# Nanobody designs against a bacterial nucleotidyltransferase substrate binding protein-like protein

Target sequence: MSEISIEPLKLTIAALEQGLSEHEQYPQLLTVRDGVIQRFEIAMDVSRQLLIRVLKEVFFIEEASARKDTFREAAQVGLFADVEAWLGYLAARNRTSHTYDSAIADQVFAHIPSFLPDARDLYQRLLRHVA

Starting nanobody (numbered sequentially along the chain): QVQLQESGGGLVQAGGSLRLSCAASGSTISTYLMGWYRQAPGKLRELVAAIIPNGFTLYADSVKGRFTISRDNAKNTVYLQMNSLKAEDTAVYYCNALDLESGTANEYWGQGTQVTVSS

Modelled complex:
């Protein structure tokens, strides 16, 4: 059990896909929207932890003190096509603690449709390094 | 350092039920993403179920509706209730803990418990 598991990311992507499908069916239900935001939060947290581990164990890059630096290092080793998009997702994730405010929830939610294909891309790139 | 100890595995007939436990020590798991993985001989390890600190749960499609992950923070323990067991559920089941709040990517594994489903 020394291999890095990327399956939590796969599962969170699948859960997010399901949540967006439910939101499409019930766009006025705030509980459905909030569920999608929670799944986005999980997917981002899982992504960050996997990046830290892959950078350290595969690329021999020690954990940076700032979360943005982890994402920048990941881009430098080819794990993202668009680092600025991922920095935007990180900013949105950091606002999820304030989504009790419906305007903030809508702002965070607006990032999620573009995040999903980028998360799938990350999963595929990680497979090439840890599978 | 977190140490994880699984229990509750065994032999069960198809259609039966089994409950796995994962007792954690060394730190509280209330802030961790907890998961159950399984691996059959010659197969890839797969995530079965996960639960985050707020109680939100995720399931693999192959077990959705049959398995339930739960957390008891007072006992520092995570459970996997497995109902309507099938032969394809036969595997070694592993508990996993991922620290989501640490700046260090700490992941911990249990030793595994065998589940065997007979026809």
């Amino acid at each position: 059990m020394s291999e890095i598991s990327i399956e939590p990311l796969k599962l969170t992507i699948a859960a997010l896909e399901q949540g967006l499908s439910e939101h499409e069916q019930y766009p006025q239900l705030l509980t459905v929207r909030d569920g999608v935001i929670q799944r986005f939060e999980i997917a981002m947290d899982v992504s960050r932890q996997l990046l830290i581990r892959v950078l350290k164990e595969v690329f021999f890059i020690e954990e940076a003190s700032a979360r943005k630096d982890t994402f920048r290092e990941a881009a430098q080793v080819g794990l993202f096509a668009d680092v600025e998009a991922w920095l935007g997702y990180l900013a949105a994730r950091n606002r999820t603690s304030h989504t009790y405010d419906s305007a903030i929830a809508d702002q965070v939610f607006a990032h999620i449709p573009s995040f999903l294909p980028d998360a799938r891309d990350l999963y595929q790139r990680l497979l090439r390094h840890v599978a | 350092q977190v140490q994880l100890q699984e229990s509750g595995g065994g032999l069960v007939q198809a259609g039966g039920s089994l409950r796995l436990s994962c007792a954690a020590s060394g730190s509280t798991i209330s802030t961790y993403l907890m998961g159950w993985y399984r691996q059959a001989p010659g197969k890839l390890r797969e995530l079965v179920a996960a639960i985050i600190p707020n109680g939100f749960t995720l399931y693999a499609d192959s077990v959705k509706g049959r398995f339930t992950i739960s957390r008891d923070n007072a006992k520092n323990t995570v459970y996997l209730q497995m109902n309507s067991l099938k032969a394809e559920d036969t595997a070694v089941y592993y508990c996993n803990a991922l620290d989501l709040e640490s700046g260090t990517a700490n992941e911990y594994w249990g030793q595994g418990t065998q589940v065997t489903v007979s026809s």

All structures and binding outcomes here were predicted in silico rather than measured.

## Design 1: Ala105Phe

The binder's Ala105, in CDR3, rested against target Ile52 and Arg53. Mutating it to phenylalanine was expected to lower affinity sharply from the baseline, the best design so far. No reliable complex emerged, perhaps because the ring was too large for this spot.

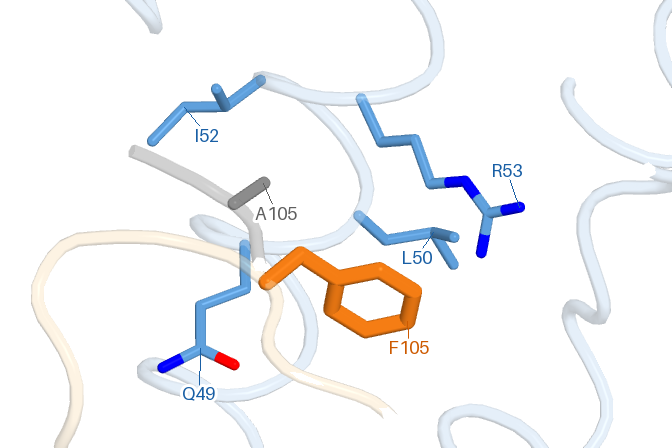
Ala105Phe near target Gln49, Ile52 and Arg53, with the old side chain gray, the new one orange and target residues blue. Dashes in these pictures mark polar contacts in a single prediction; the description keeps to bonds found in a majority of the models.

## Design 2: Tyr59Gly, Leu98Ala, Thr104Tyr

Tyr59 (CDR2) grazed target Leu11. In CDR3, Leu98 lay against target Gln49, and Thr104 brushed Gln49 and Glu63. With these mutations, predicted binding appeared diminished. The binder's placement was uncertain; trimming Leu98 may have cost packing, but no mutation was isolated.

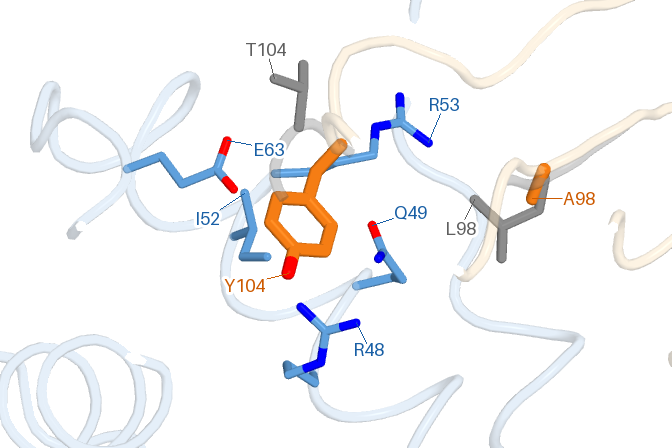
Thr104Tyr and Leu98Ala, laid onto the earlier pose, near target Gln49, Ile52 and Glu63.

## Design 3: Ile52Ser, Asp99His, Leu100Asn

The binder's Ile52 (CDR2) contacted target Ile42. In CDR3, Asp99 and Leu100 made backbone hydrogen bonds to target Gln49, and Leu100 also bonded to Arg48 and leaned on Asp45. In short, the prediction was much worse. The model could not settle on a pose, possibly because polar residues had replaced hydrophobic ones in both loops.

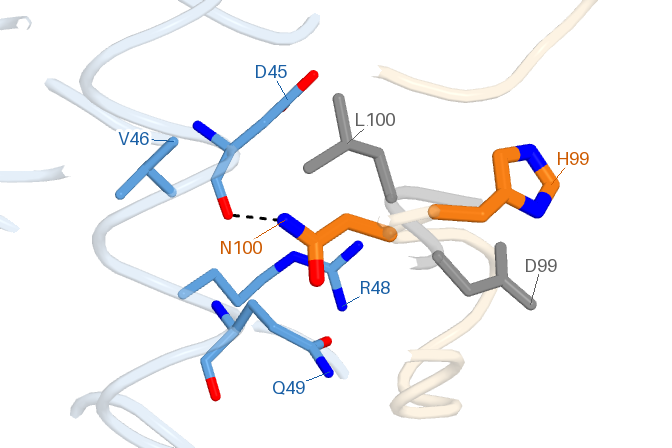
Leu100Asn and Asp99His near target Asp45, Arg48 and Gln49.

## Design 4: Thr28Ser, Ala105Gly, Glu107Asn

Thr28 (CDR1) had no lasting target contact, Ala105 touched target Ile52 and Arg53, and Glu107 (CDR3) formed a salt bridge with Arg53. These mutations yielded a binder predicted to be roughly equivalent to the baseline, and were not kept.

Ser28 stayed clear of the target. Gly105 made a backbone hydrogen bond to target Gln49, and Asn107 bonded to Ser2 and Arg53. These bonds may have offset the loss of packing, the salt bridge and Leu100's bond to target Arg48.

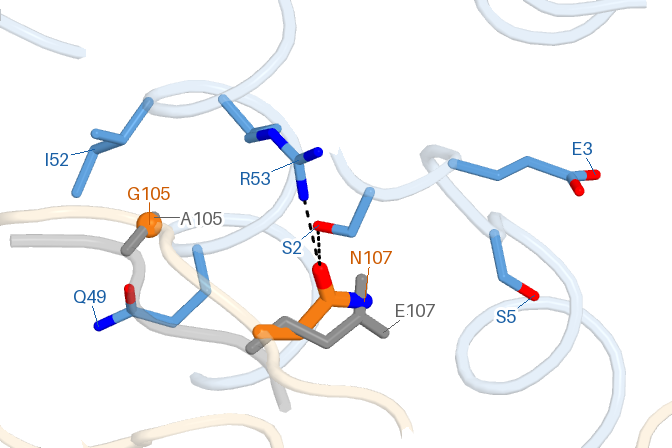
Ala105Gly and Glu107Asn near target Ser2, Gln49 and Arg53.

## Design 5: Phe56Arg, Leu100Glu, Glu107Asp

Phe56 (CDR2) lay against target Arg39 and Ile42, Leu100 against Asp45, and Glu107 paired with Arg53. The set was predicted to be highly detrimental to binding. No dependable pose was found. Like charges may have repelled, with Arg56 facing target Arg39 and Glu100 facing Asp45.

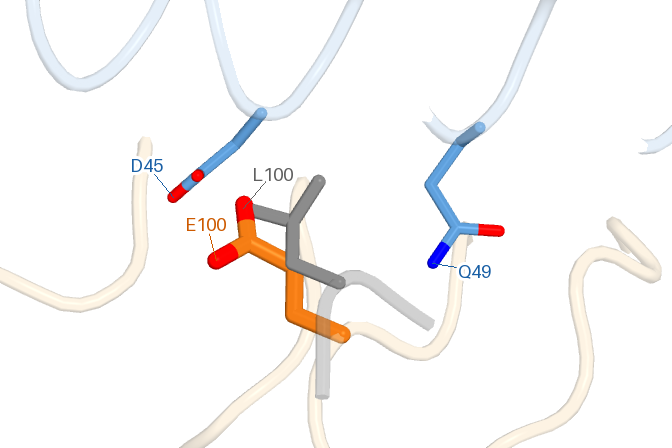
Leu100Glu, laid onto the earlier pose, near target Asp45 and Gln49.

## Design 6: Leu58His, Leu100Thr

Leu58 (CDR2) covered target Leu11 and Thr12, while Leu100 sat by Asp45, Arg48 and Gln49. The pair was expected to reduce affinity greatly. The complex was poorly defined, and either mutation could have removed useful hydrophobic surface.

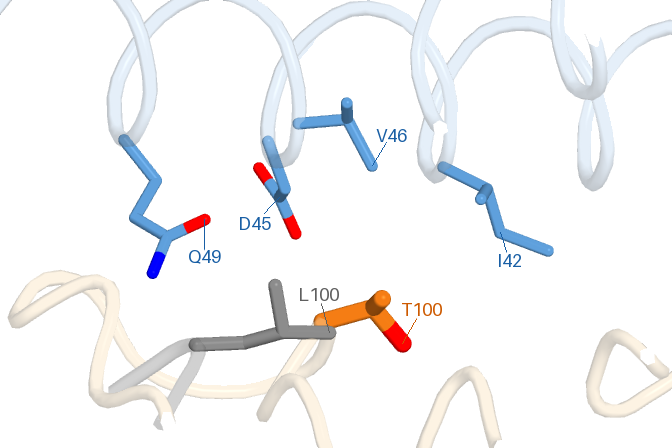
Leu100Thr near target Ile42, Asp45 and Gln49.

## Design 7: Phe56Asp, Leu100Ser

Phe56 touched target Arg39 and Ile42, and Leu100 touched Asp45. With both replaced, modelled binding appeared greatly weakened. The binder found no convincing position. Aspartate might have complemented target Arg39, but small polar residues probably could not replace the lost bulk.

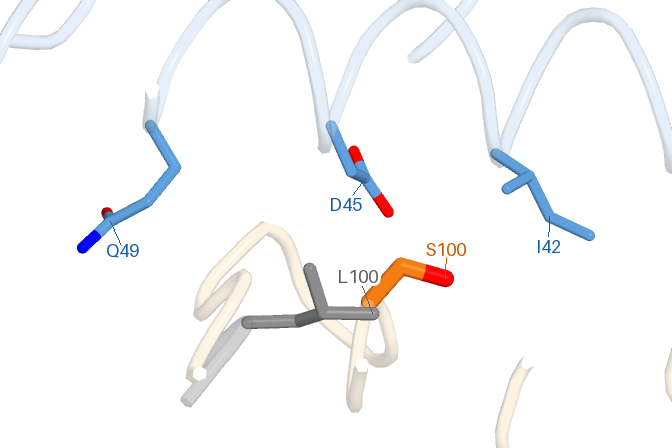
Leu100Ser near target Ile42, Asp45 and Gln49.

## Design 8: Leu33Trp

Leu33 (CDR1) only skimmed target Val46. The computed verdict on tryptophan was far worse. No trustworthy pose remained, suggesting that this light contact had not meant room for an indole ring.

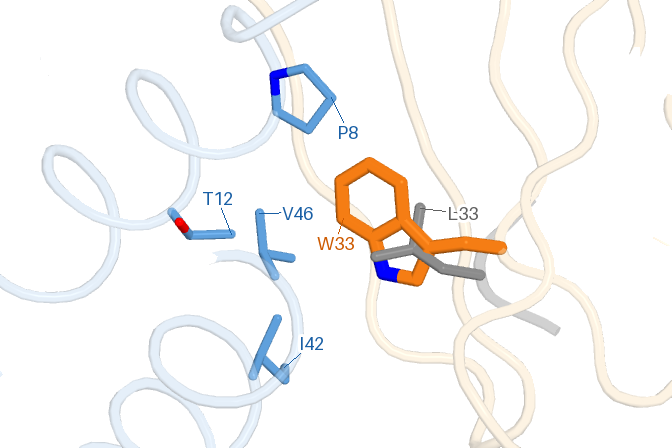
Leu33Trp near target Pro8, Thr12, Ile42 and Val46.

## Design 9: Leu58Ile, Tyr59Thr

Leu58 rested on target Leu11 and Thr12, and Tyr59 just reached Leu11. The mutations gave a predicted looser binder, with an unresolved pose. Isoleucine kept the hydrophobicity, so its branching or the loss of the neighboring ring may have mattered.

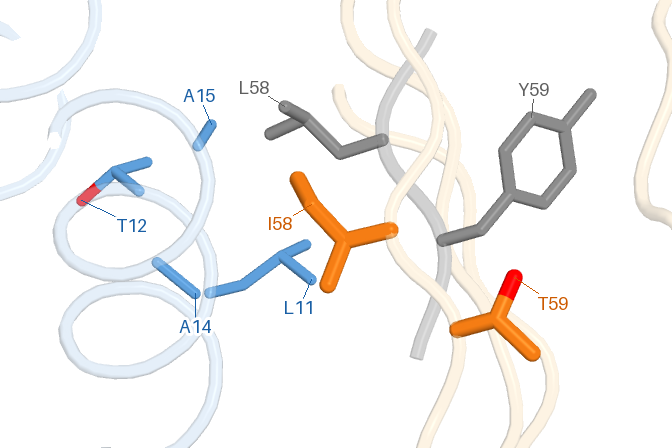
Leu58Ile and Tyr59Thr near target Leu11, Thr12, Ala14 and Ala15.

## Design 10: Ile52Phe

The binder's Ile52 met target Ile42. Phenylalanine here was predicted to benefit binding, and this design became the baseline.

Phe52 retained target Ile42 and extended to Val46, while framework Leu47 gained a backbone hydrogen bond to target Glu7. The larger ring probably filled this hydrophobic patch more completely.

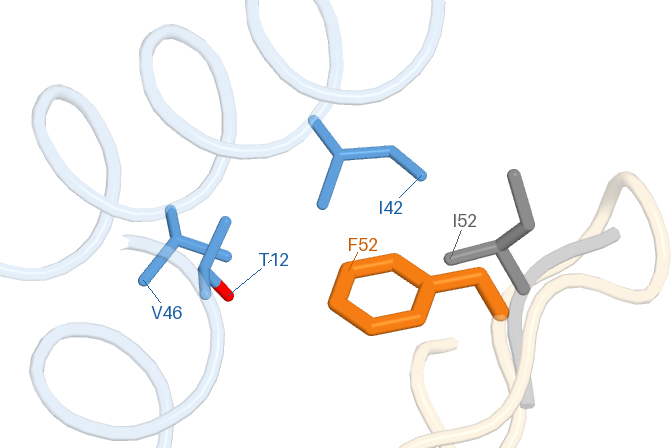
Ile52Phe near target Thr12, Ile42 and Val46.

## Design 11: Asn54Gly, Ala105Gly

Asn54 (CDR2) brushed target Gln38 and Ile42, and Ala105 now nestled against Gln49, Ile52 and Arg53. The glycines were expected to lower affinity substantially, so the baseline stood.

Gly54 lost steady contact, and Gly105 only grazed target Gln49 and Arg53. Phe52 gained target Thr12, but Leu47 lost its bond to Glu7. Ala105Gly had been tolerated in design 4, where it came with new hydrogen bonds; without those, the lost packing may have counted for more.

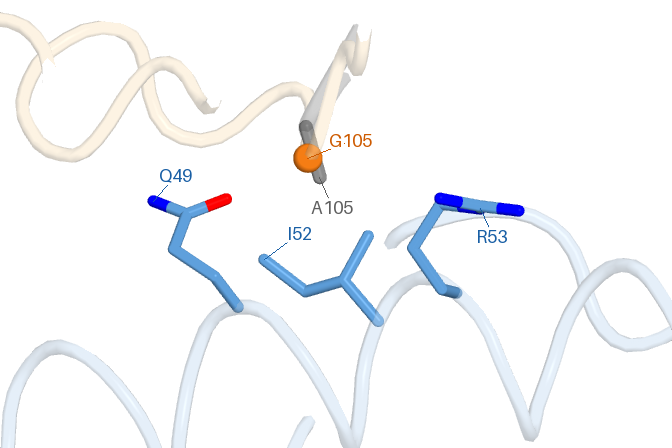
Ala105Gly near target Gln49, Ile52 and Arg53.

## Design 12: Phe56Met, Glu107Asn

Phe56 lay over target Arg39 and Ile42, and Glu107 held its salt bridge to Arg53. With these mutations, predicted binding appeared severely diminished, and no pose was credible. Design 4's tolerance of Glu107Asn pointed toward the lost aromatic ring, although the backgrounds differed.

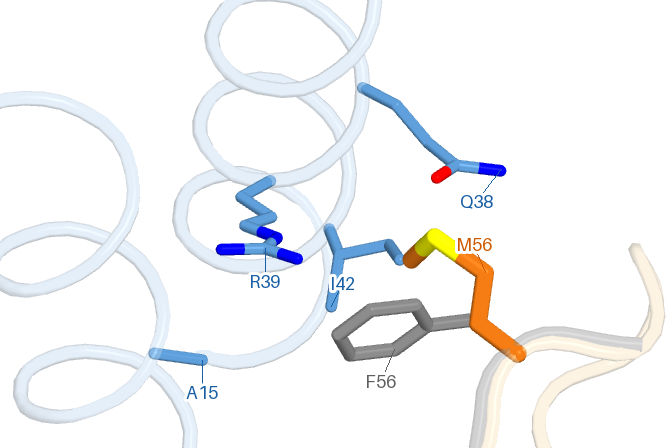
Phe56Met, laid onto the earlier pose, near target Ala15, Arg39 and Ile42.

## Design 13: Thr31Arg, Leu98Trp, Gly103Arg

Thr31 (CDR1) had no persistent contact, Leu98 touched target Gln49, and Gly103 (CDR3) skirted Arg48, Ile52 and Glu63. Summed up, the prediction was far better, and all three mutations entered the baseline.

Trp98 spread across target Ser5, Pro8 and Leu50 and hydrogen-bonded to Gln49. Arg103 formed a salt bridge with target Glu63, despite approaching the like-charged Arg48. Arg31 made no stable contact.

The pose also shifted. Framework Tyr37 moved from target Ser5 to Glu7, Phe52 gained Leu11 and Thr12, and Leu47 lost its bond to Glu7. Broader packing and the new charge pair plausibly both contributed.

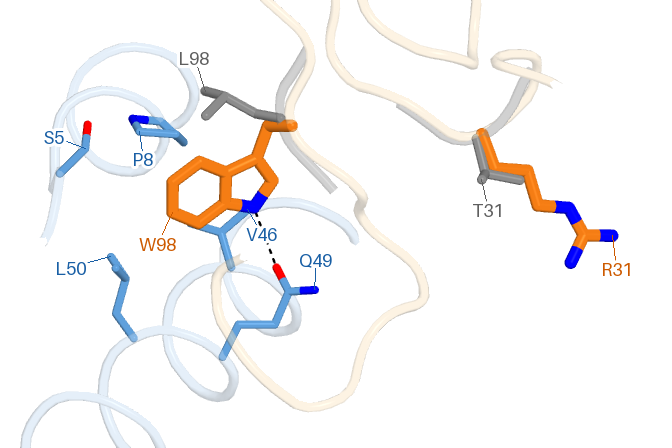
Leu98Trp and Thr31Arg, with the old binder laid onto the new pose, and target Ser5, Pro8, Gln49 and Leu50.

## Design 14: Arg103Gly

Arg103 paired with target Glu63 and lay close to Arg48. Reverting it yielded a binder modelled as looser, so arginine stayed.

Gly103 made a backbone hydrogen bond to target Gln49, but the salt bridge disappeared, as did Trp98's bond to Gln49 and Leu47's packing against Leu11. Tyr37 traded packing for a hydrogen bond at target Glu7, and Asn54 gained Ile42. This lone mutation suggested that attraction to Glu63 outweighed repulsion from Arg48.

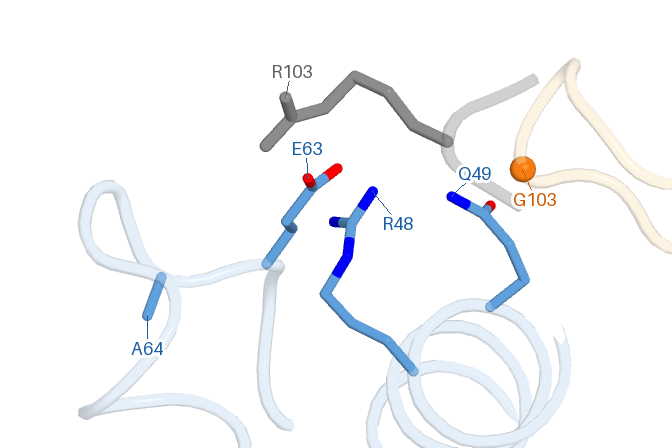
Arg103Gly near target Arg48, Gln49 and Glu63.

## Design 15: Asn54Gly, Ser102Thr

Asn54 now hydrogen-bonded to target Gln38, and Ser102 (CDR3) bonded to Gln49 through backbone and side chain. The pair was predicted to be beneficial for binding and was kept.

Thr102 preserved the bonds to target Gln49. Gly54 only brushed Gln38, while neighboring Pro53 settled against target Ile42. Glycine may have let CDR2 adjust, or threonine may have steadied CDR3. The contacts did not separate these possibilities, and Asn54Gly had also been part of the much poorer prediction for design 11.

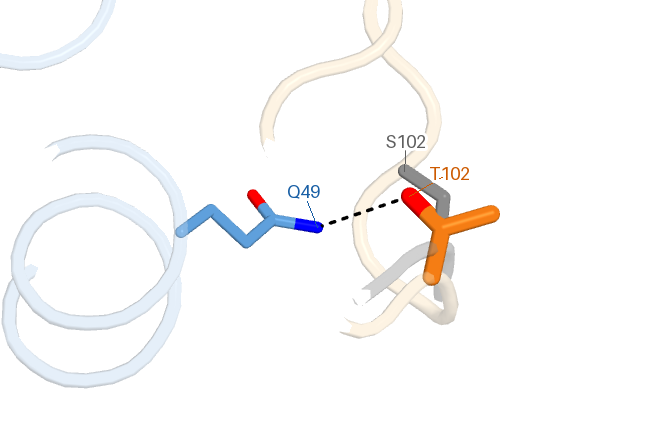
Ser102Thr beside target Gln49.

## The best design

Design 15 carried Thr31Arg, Ile52Phe, Asn54Gly, Leu98Trp, Ser102Thr and Gly103Arg. It was predicted to bind far better than the starting nanobody, with a confidently modelled interface.

Final sequence: QVQLQESGGGLVQAGGSLRLSCAASGSTISRYLMGWYRQAPGKLRELVAAIFPGGFTLYADSVKGRFTISRDNAKNTVYLQMNSLKAEDTAVYYCNAWDLETRTANEYWGQGTQVTVSS

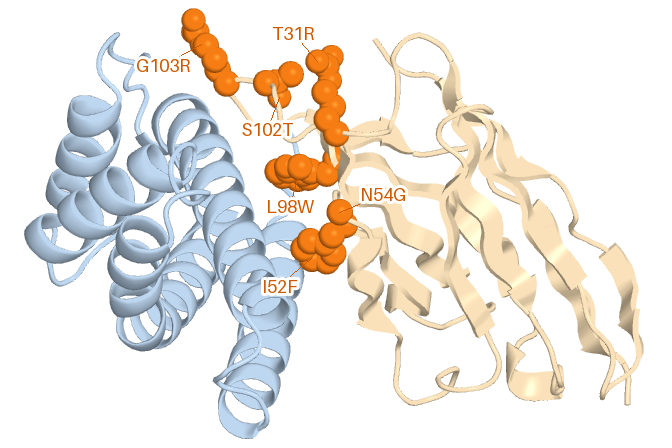
The final complex, with the target pale blue, the binder pale orange and side chains that differ from the start as orange spheres.

## What the predictions favored

The predictions favored large hydrophobic side chains against the target's helices. In the final CDR2, Phe52 covered target Leu11, Thr12, Ala15 and Ile42; Phe56 met Ala15, Gln18 and Arg39; and Leu58 met Leu11 and Ala14. In CDR3, Trp98 lay against target Pro8 and Leu50, and Leu100 against Ile42.

Target Gln49 was the polar anchor, hydrogen-bonding with the binder's Trp98, Thr102 and the backbones of Asp99 and Ala105. A positive side chain at binder position 103, reaching target Glu63, was also favored. Single mutations supported Phe52 and Arg103 directly, whereas Trp98, Gly54 and Thr102 were tested only in combinations.

The predictions argued against large aromatics at binder positions 33 and 105, where leucine and alanine sufficed. Every design that replaced Phe56, Leu58 or Leu100 was also predicted to bind worse, always alongside other mutations, so the cautious choice was to keep these residues and avoid polar or charged substitutes.